The target is the bacterial UPF0251 protein A3K03_05840, or possibly one domain of it. Its site is a helical surface of mixed hydrophobic and charged residues, bordered by strands and loops.

Target sequence: MARPKICRKVALNPTITVFKPRGVPACELDIVTLEMDELEAVRLADLKGLYHANAAEQMHISRTTFGRVLEGAHKKIANALLHGKALVFNMKTDKSKSREEPRPLKPSLPD

The starting design, a 76-residue minibinder: GETAFDKVLKYAEEIANKAKNDEVKKAAIRLFKNILKVIAKEEGDDEAFERILENLKDAGNVAAIAALLALLLSPS

Folding the sequences together gives this model.
Amino acid sequence: MARPKICRKVALNPTITVFKPRGVPACELDIVTLEMDELEAVRLADLKGLYHANAAEQMHISRTTFGRVLEGAHKKIANALLHGKALVFNMKTDKSKSREEPRPLKPSLPD
Amino acid sequence: GETAFDKVLKYAEEIANKAKNDEVKKAAIRLFKNILKVIAKEEGDDEAFERILENLKDAGNVAAIAALLALLLSPS
Repeated sequence: MARPKICRKVALNPTITVFKPRGVPACELDIVTLEMDELEAVRLADLKGLYHANAAEQMHISRTTFGRVLEGAHKKIANALLHGKALVFNMKTDKSKSREEPRPLKPSLPD
Repeated sequence: GETAFDKVLKYAEEIANKAKNDEVKKAAIRLFKNILKVIAKEEGDDEAFERILENLKDAGNVAAIAALLALLLSPS
């Protein structure tokens, strides 16, 4: 069988693995995936150091939505570090947002 | 004494110091500090930070972190 040589991360932009415990095959690990909007939120807030309002403006979303996306990204990264999971970046184009949340559920209200 | 949190932060700084660009180094440190704040908020005990230190010291993770930083800070 030919072995797939994969992913030059720059040229193809497929999934990039960030954390993976040594000695455990990736197929045996739990996987945590960051989506493109989560990656962008991390890039703008943590890597470029923008205030959340400015970062949200660049992403064309509300500040509240930006905070939620960033918090989710941070929790995913933290979970992978704490529990030895593979952290994977989904670098493929998403179908961002023609729709948001198609879940028809009764809402749970905290207050 | 030196806490497990301090050990993780020092190791993250060692990884960041391998970057030749000061902007990349500062960004990496900021990212790690934000992640560590989340962990401290949710499960901030020494055992959690020792586990993180072990995971960061895994040679595969060092290479993956360097690749992440290079990708996200790429000027293109």

All structures and effects on binding described here come from computation, not experiment. Each trial makes substitutions in the template, the best design so far, and is compared with it.

## Trial 1

Would E to Y at position 42 and A to I at 64 give a better binder? No, an equivalent one is predicted, and the template stays.

In helix 2, Y42 rests against target K75, which the glutamate only grazed, and hydrogen-bonds to target E71. In helix 4, I64 gives up the alanine's packing on target V18 and just brushes target F19. Gains and losses may cancel.

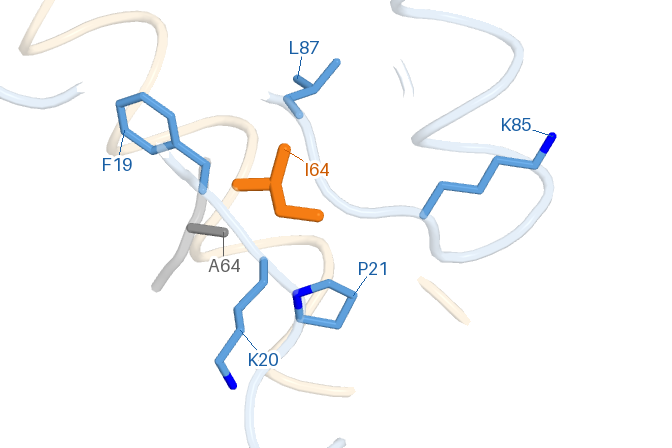
A to I at 64 near target F19 and L87, with the old binder laid onto the new pose (old side chain gray, new orange, target residues blue). Here and below, any dashes link polar atoms that lie close in one sampled model; the text goes by what most predictions agree on, which may be fewer bonds.

## Trial 2

Do A to G at position 27, I to V at 35 and L to F at 68 tighten or loosen the modelled complex? They tighten it, and all are carried forward.

In helix 4, F68 keeps the leucine's contacts with target V18 and F89 and adds target L39, plausibly filling this hydrophobic patch better. In helix 2, V35 still meets target H74, I77 and A78, while G27 largely lets go of target L47. No substitution can be credited alone.

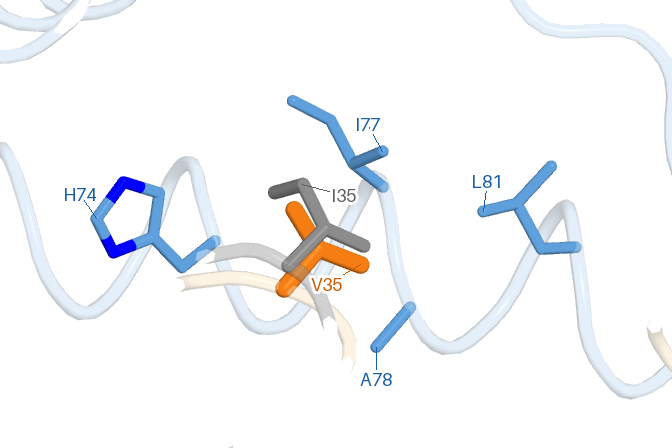
I to V at 35, with target H74, I77, A78 and L81.

## Trial 3

How do F to D at position 32 and I to T at 52 affect binding strength? Predicted strength falls sharply, and neither is kept.

In the template, I52 in helix 3 lies against target L81 and L82, and F32 in helix 2 grazes target L81. The variant cannot be placed reliably, so its contacts are unknown. Polar groups may suit these leucines poorly, or may disturb the binder's own core.

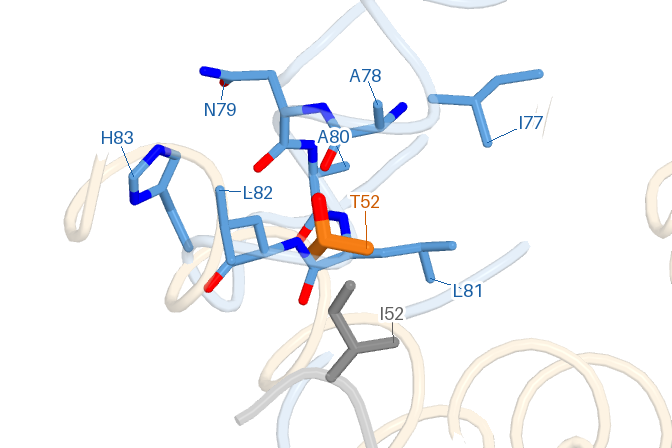
I to T at 52 near target L81 and L82, with the variant laid onto the earlier design's pose.

## Trial 4

What happens with R to N at position 30 and L to M at 73? Predicted binding hardly moves, so the template stands.

N30 in helix 2 reproduces the arginine's packing on target D46 and its hydrogen bond to that residue's backbone. M73 in helix 4 covers target L47 as the leucine did. Each replacement seems able to do the same job.

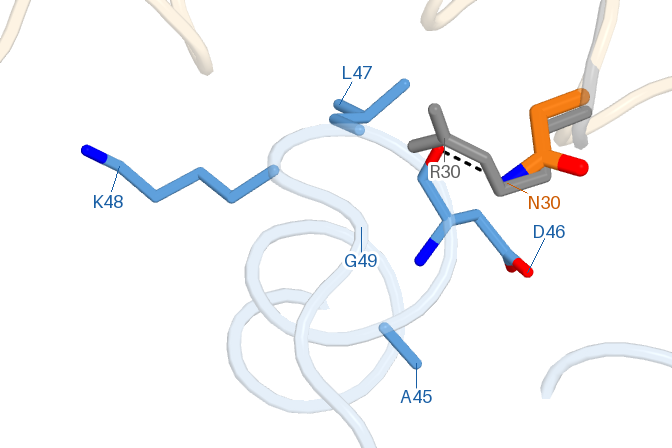
R to N at 30, with target D46 and L47.

## Trial 5

Is I to V at position 52, with L to V at 73, favourable for binding? Yes, it is predicted to be, and this becomes the template.

V52 keeps target L81 but leaves target L82, and V73 stays against target L47. Smaller hydrophobic side chains appear sufficient, though the contacts do not explain the gain.

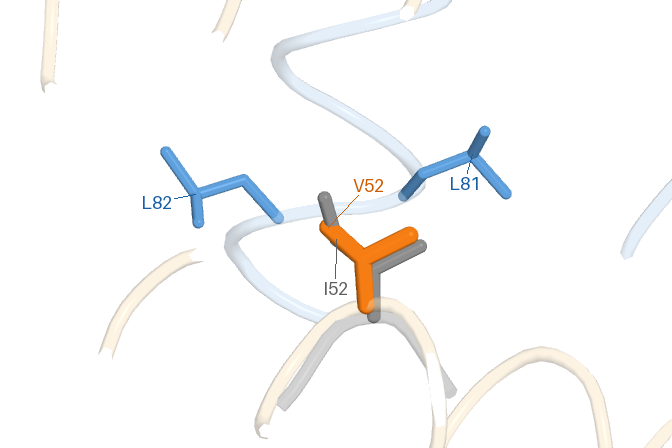
I to V at 52, with target L81 and L82.

## Trial 6

Do N to K at position 61 and I to F at 65 leave binding unchanged? Yes, roughly, in the prediction, and neither is adopted.

Loop residue K61 adds target K20 and P21 to the asparagine's contact with target F19. In helix 4, F65 only skims target V18, where the isoleucine packed, perhaps offsetting that wider reach.

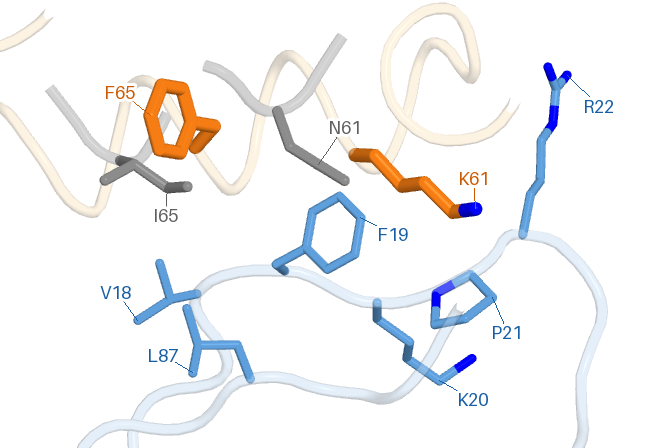
N to K at 61 and I to F at 65, with target V18, F19, K20 and P21.

## Trial 7

Would L to V at position 31, N to A at 34 and N to W at 55 make a better binder? No, a far worse one is predicted, and the template stays.

In helix 2, the shorter V31 loses target V42, and A34 cannot make the asparagine's hydrogen bond to target D46. In helix 3, W55 touches target L81 but loses the bond to its backbone and the contact with target F19. The lost hydrogen bonds are a likely cost, though none is tested alone.

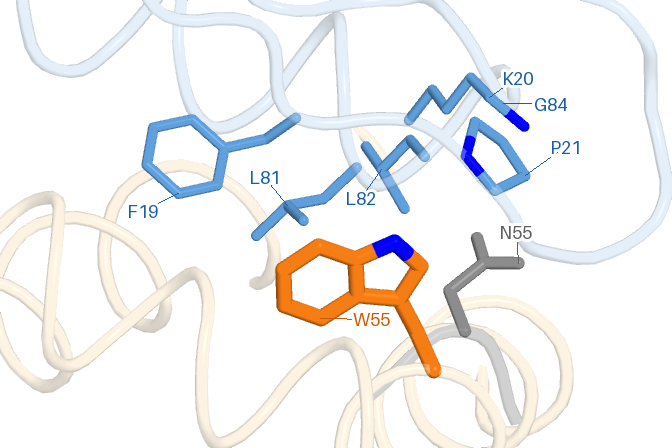
N to W at 55, with target F19, L81 and G84.

## Trial 8

Is the modelled complex tighter or looser with V to W at position 35 and N to Y at 61? It is much looser, and both are dropped.

W35 keeps target I77 but trades target A78 for L81, while Y61 leaves target F19 for K20, P21 and L81. The binder shifts, and its I65 and F68 come off target V18. Tryptophan may be too bulky to sit against the target helix.

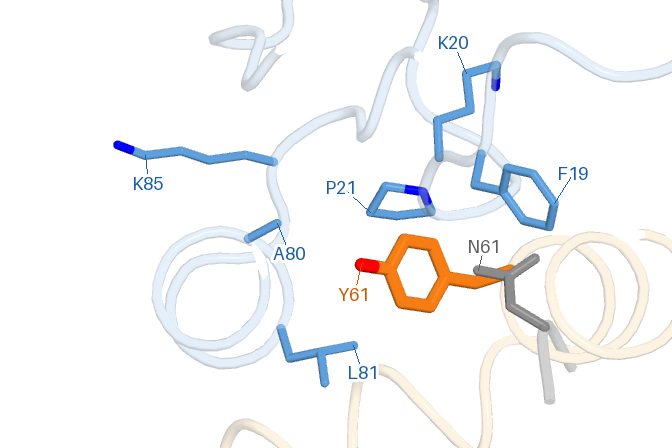
N to Y at 61 near target K20, P21 and L81, with the old binder laid onto the new pose.

## Trial 9

What is the impact of E to Q at position 42, N to H at 61 and V to F at 73? Computed binding strength is essentially unaffected, and the template is retained.

Q42 grazes target K75 as before, H61 loses target F19, and F73 moves from target L47 to L39 and R43. The ring's new contacts may make up for those lost.

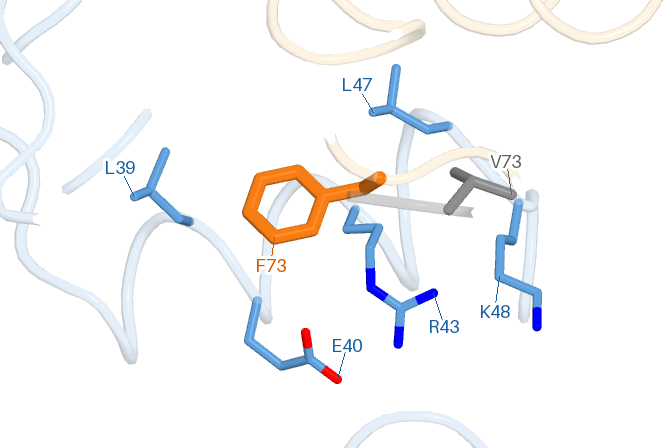
V to F at 73, with target L39, R43 and L47.

## Trial 10

What happens to binding with A to L at position 59 and A to E at 64? It is predicted to improve, and both enter the template.

A59 in helix 3 had no stable contact, whereas L59 lies against target F19 and K20 and forms a backbone-to-backbone hydrogen bond with the latter. Position 64 remains marginal, brushing target F19 instead of V18. Although binder N61, I65 and F68 lose contacts nearby, the leucine's new hold may outweigh that; its effect is not isolated.

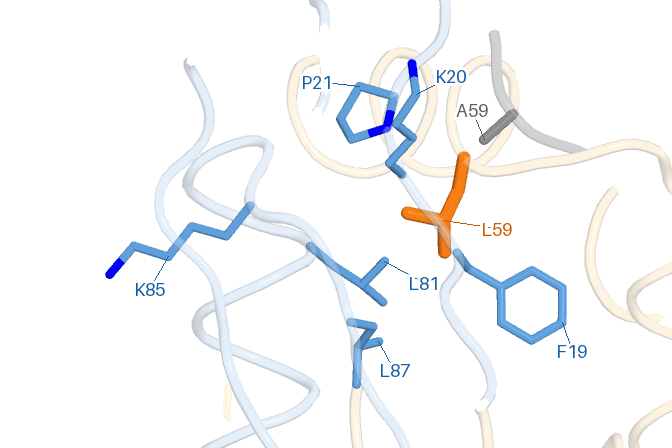
A to L at 59 near target F19, K20 and P21, with the old binder laid onto the new pose.

## Trial 11

Is D to E at position 58, with I to F at 65, a favourable change? No, the prediction is unfavourable, and the template stands.

E58 in helix 3 keeps the backbone hydrogen bond with target R22 but slips off target P21. F65 meets target F19 as the isoleucine did. Binder L31 and F68 also lose target L47 and T17 respectively, so the cost may be spread across the interface.

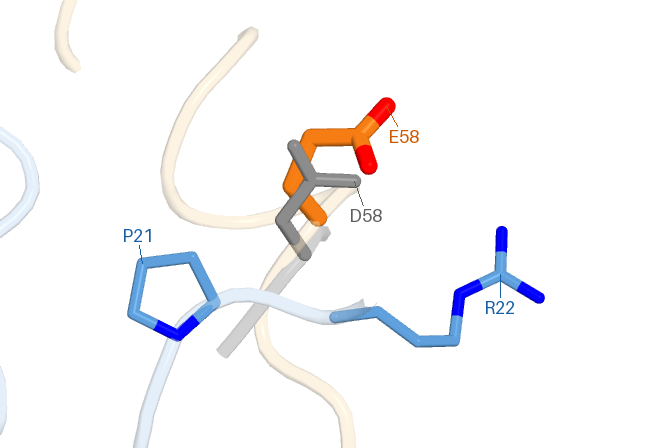
D to E at 58, with target P21 and R22.

## Trial 12

Is binding unchanged by K to E at position 33 and D to E at 58? Yes, it is computed to be about the same, and neither is kept.

Position 33 in helix 2 makes no lasting target contact with either charge. E58 preserves both the packing on target P21 and the backbone bond with target R22, suggesting that glutamate itself is tolerated.

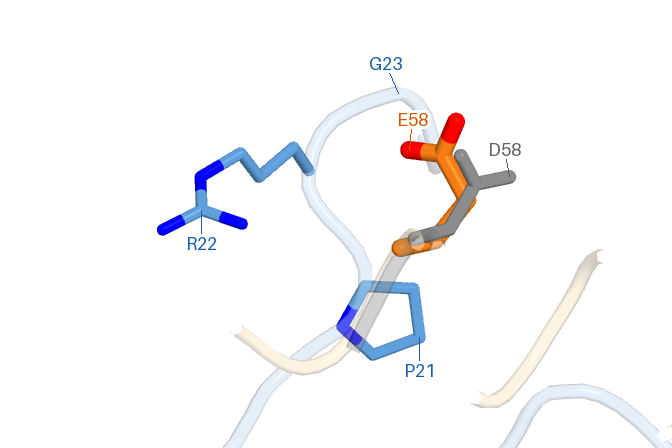
D to E at 58, with target P21, R22 and G23.

## Trial 13

Would D to E at position 58 and P to L at 75 yield a better binder? No, a worse one is expected, so the template stays.

E58 holds the backbone bond with target R22 but loses target P21. Loop position 75 only grazes target R43, before and after. The lost packing may matter, as may the loss of proline's rigidity.

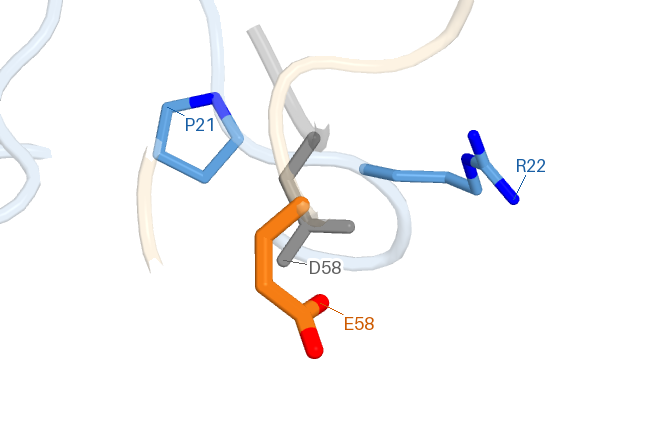
D to E at 58, beside target P21 and R22.

## Trial 14

Do I to V at position 39, K to E at 57 and G to L at 60 tighten or loosen the modelled complex? They loosen it and are discarded.

V39 in helix 2 retains target A78 and L82, and position 57 in helix 3 stays out of contact. In the loop, where glycine brushed target R22, L60 meets target F19, while binder D58 loses target P21. Replacing the flexible glycine may distort this turn.

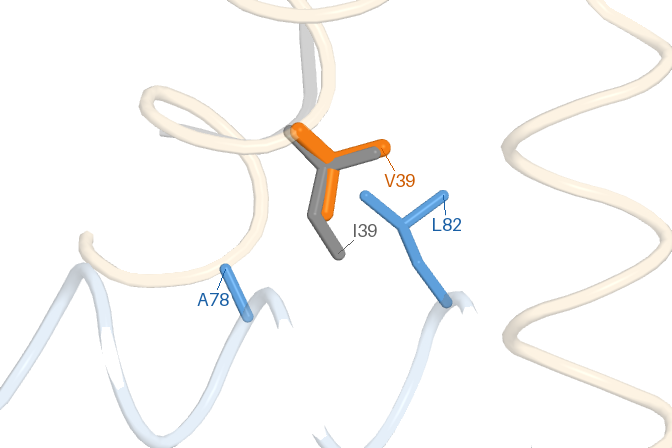
I to V at 39, with target A78 and L82.

## Trial 15

How does binding strength respond to V to A at position 35, L to Y at 56 and I to T at 65? It drops steeply in the prediction, and none is adopted.

A35 keeps target A78 but no longer reaches target H74 or I77. Y56 in helix 3 loses a faint contact with target L81, and T65 leaves target F19. Binder R30 and R51 also lose hydrogen bonds to the target backbone. Thinner hydrophobic packing is a plausible cause.

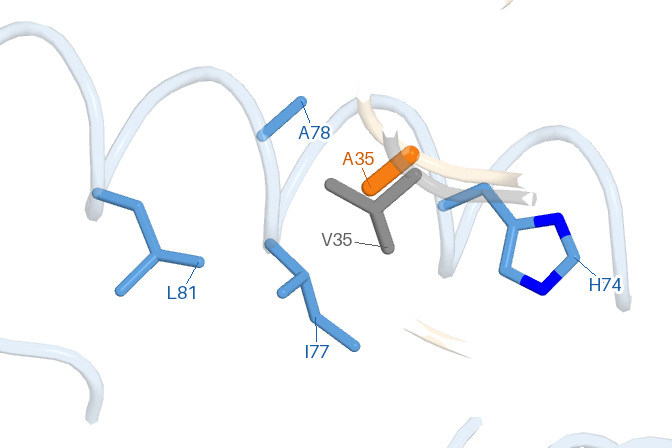
V to A at 35, with target H74, I77 and A78.

## Trial 16

What happens with D to E at position 58, V to K at 62 and S to Q at 76? Predicted binding improves, and all join the template.

E58 stays on target P21 and now forms a salt bridge with target R22 in place of the backbone bond. Position 62 in helix 4 and terminal position 76 have no stable target contact before or after. The charge pairing may help, but the same glutamate brings no gain in trials 11 to 13, so its companions probably matter.

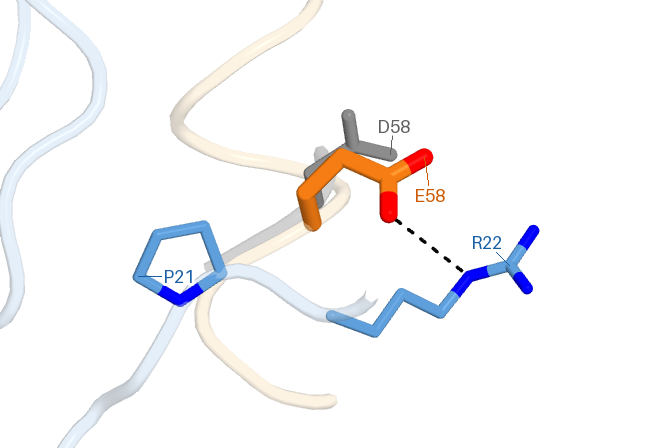
D to E at 58, near target P21 and R22.

## Trial 17

Are G to M at position 27, G to V at 60 and F to L at 68 favourable together? No, they are predicted to be strongly unfavourable, and the template stands.

F68 spanned target T17, F19, F89 and M91, whereas L68 reaches only target V18 and F89. V60 newly brushes target K20 and R22. M27 presses on target D46 and L47, which the glycine grazed, but binder R30 and L31 lose target L47, and binder E23 loses its salt bridge with target K48. Both crowding and the missing ring may contribute.

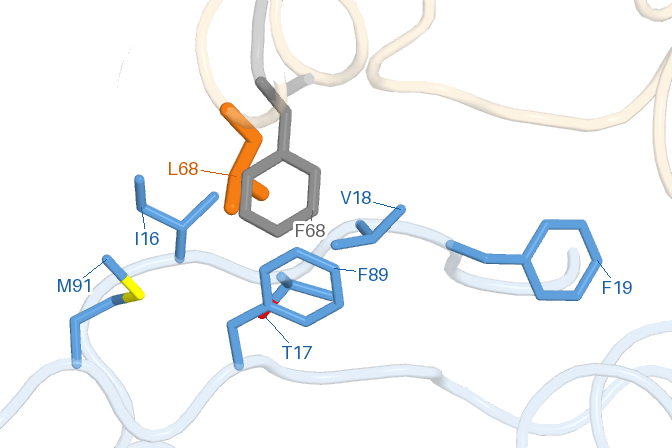
F to L at 68, with target T17, F19, F89 and M91.

## The resulting design

The best design comes from trial 16 and is predicted to bind far better than the start. It carries G27, V35, V52, E58, L59, K62, E64, F68, V73 and Q76.

Final sequence: GETAFDKVLKYAEEIANKAKNDEVKKGAIRLFKNVLKVIAKEEGDDEAFERVLENLKELGNKAEIAAFLALLVSPQ

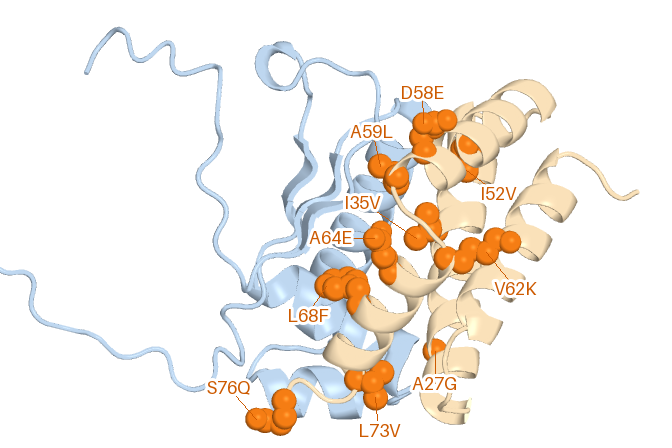
The whole final complex, with the target pale blue, the binder pale orange and side chains that differ from the start as orange spheres.

## What this target wants

Against the target's helices, the predictions favour modest hydrophobic side chains: binder V35 on target H74, I77 and A78, binder V52 on target L81 and L82, and binder L31 on target V42 and L47. Around target F19 they favour larger ones, with leucine at binder position 59 and an aromatic ring at 68 that also reaches target F89 and M91. Position 73 accepts several hydrophobic residues.

The favoured designs also keep hydrogen bonds from binder N34 to target D46, and from binder R30, R51 and N55 to the target backbone. An acidic residue at 58 does best when it stays against target P21, within reach of target R22.

The predictions disfavour alanine or tryptophan at binder position 35, polar residues at 32 and 52 together, loss of the asparagines at 34 and 55, and replacement of glycine at 60. Each of these comes from combined substitutions, so it marks a risk rather than an isolated cause.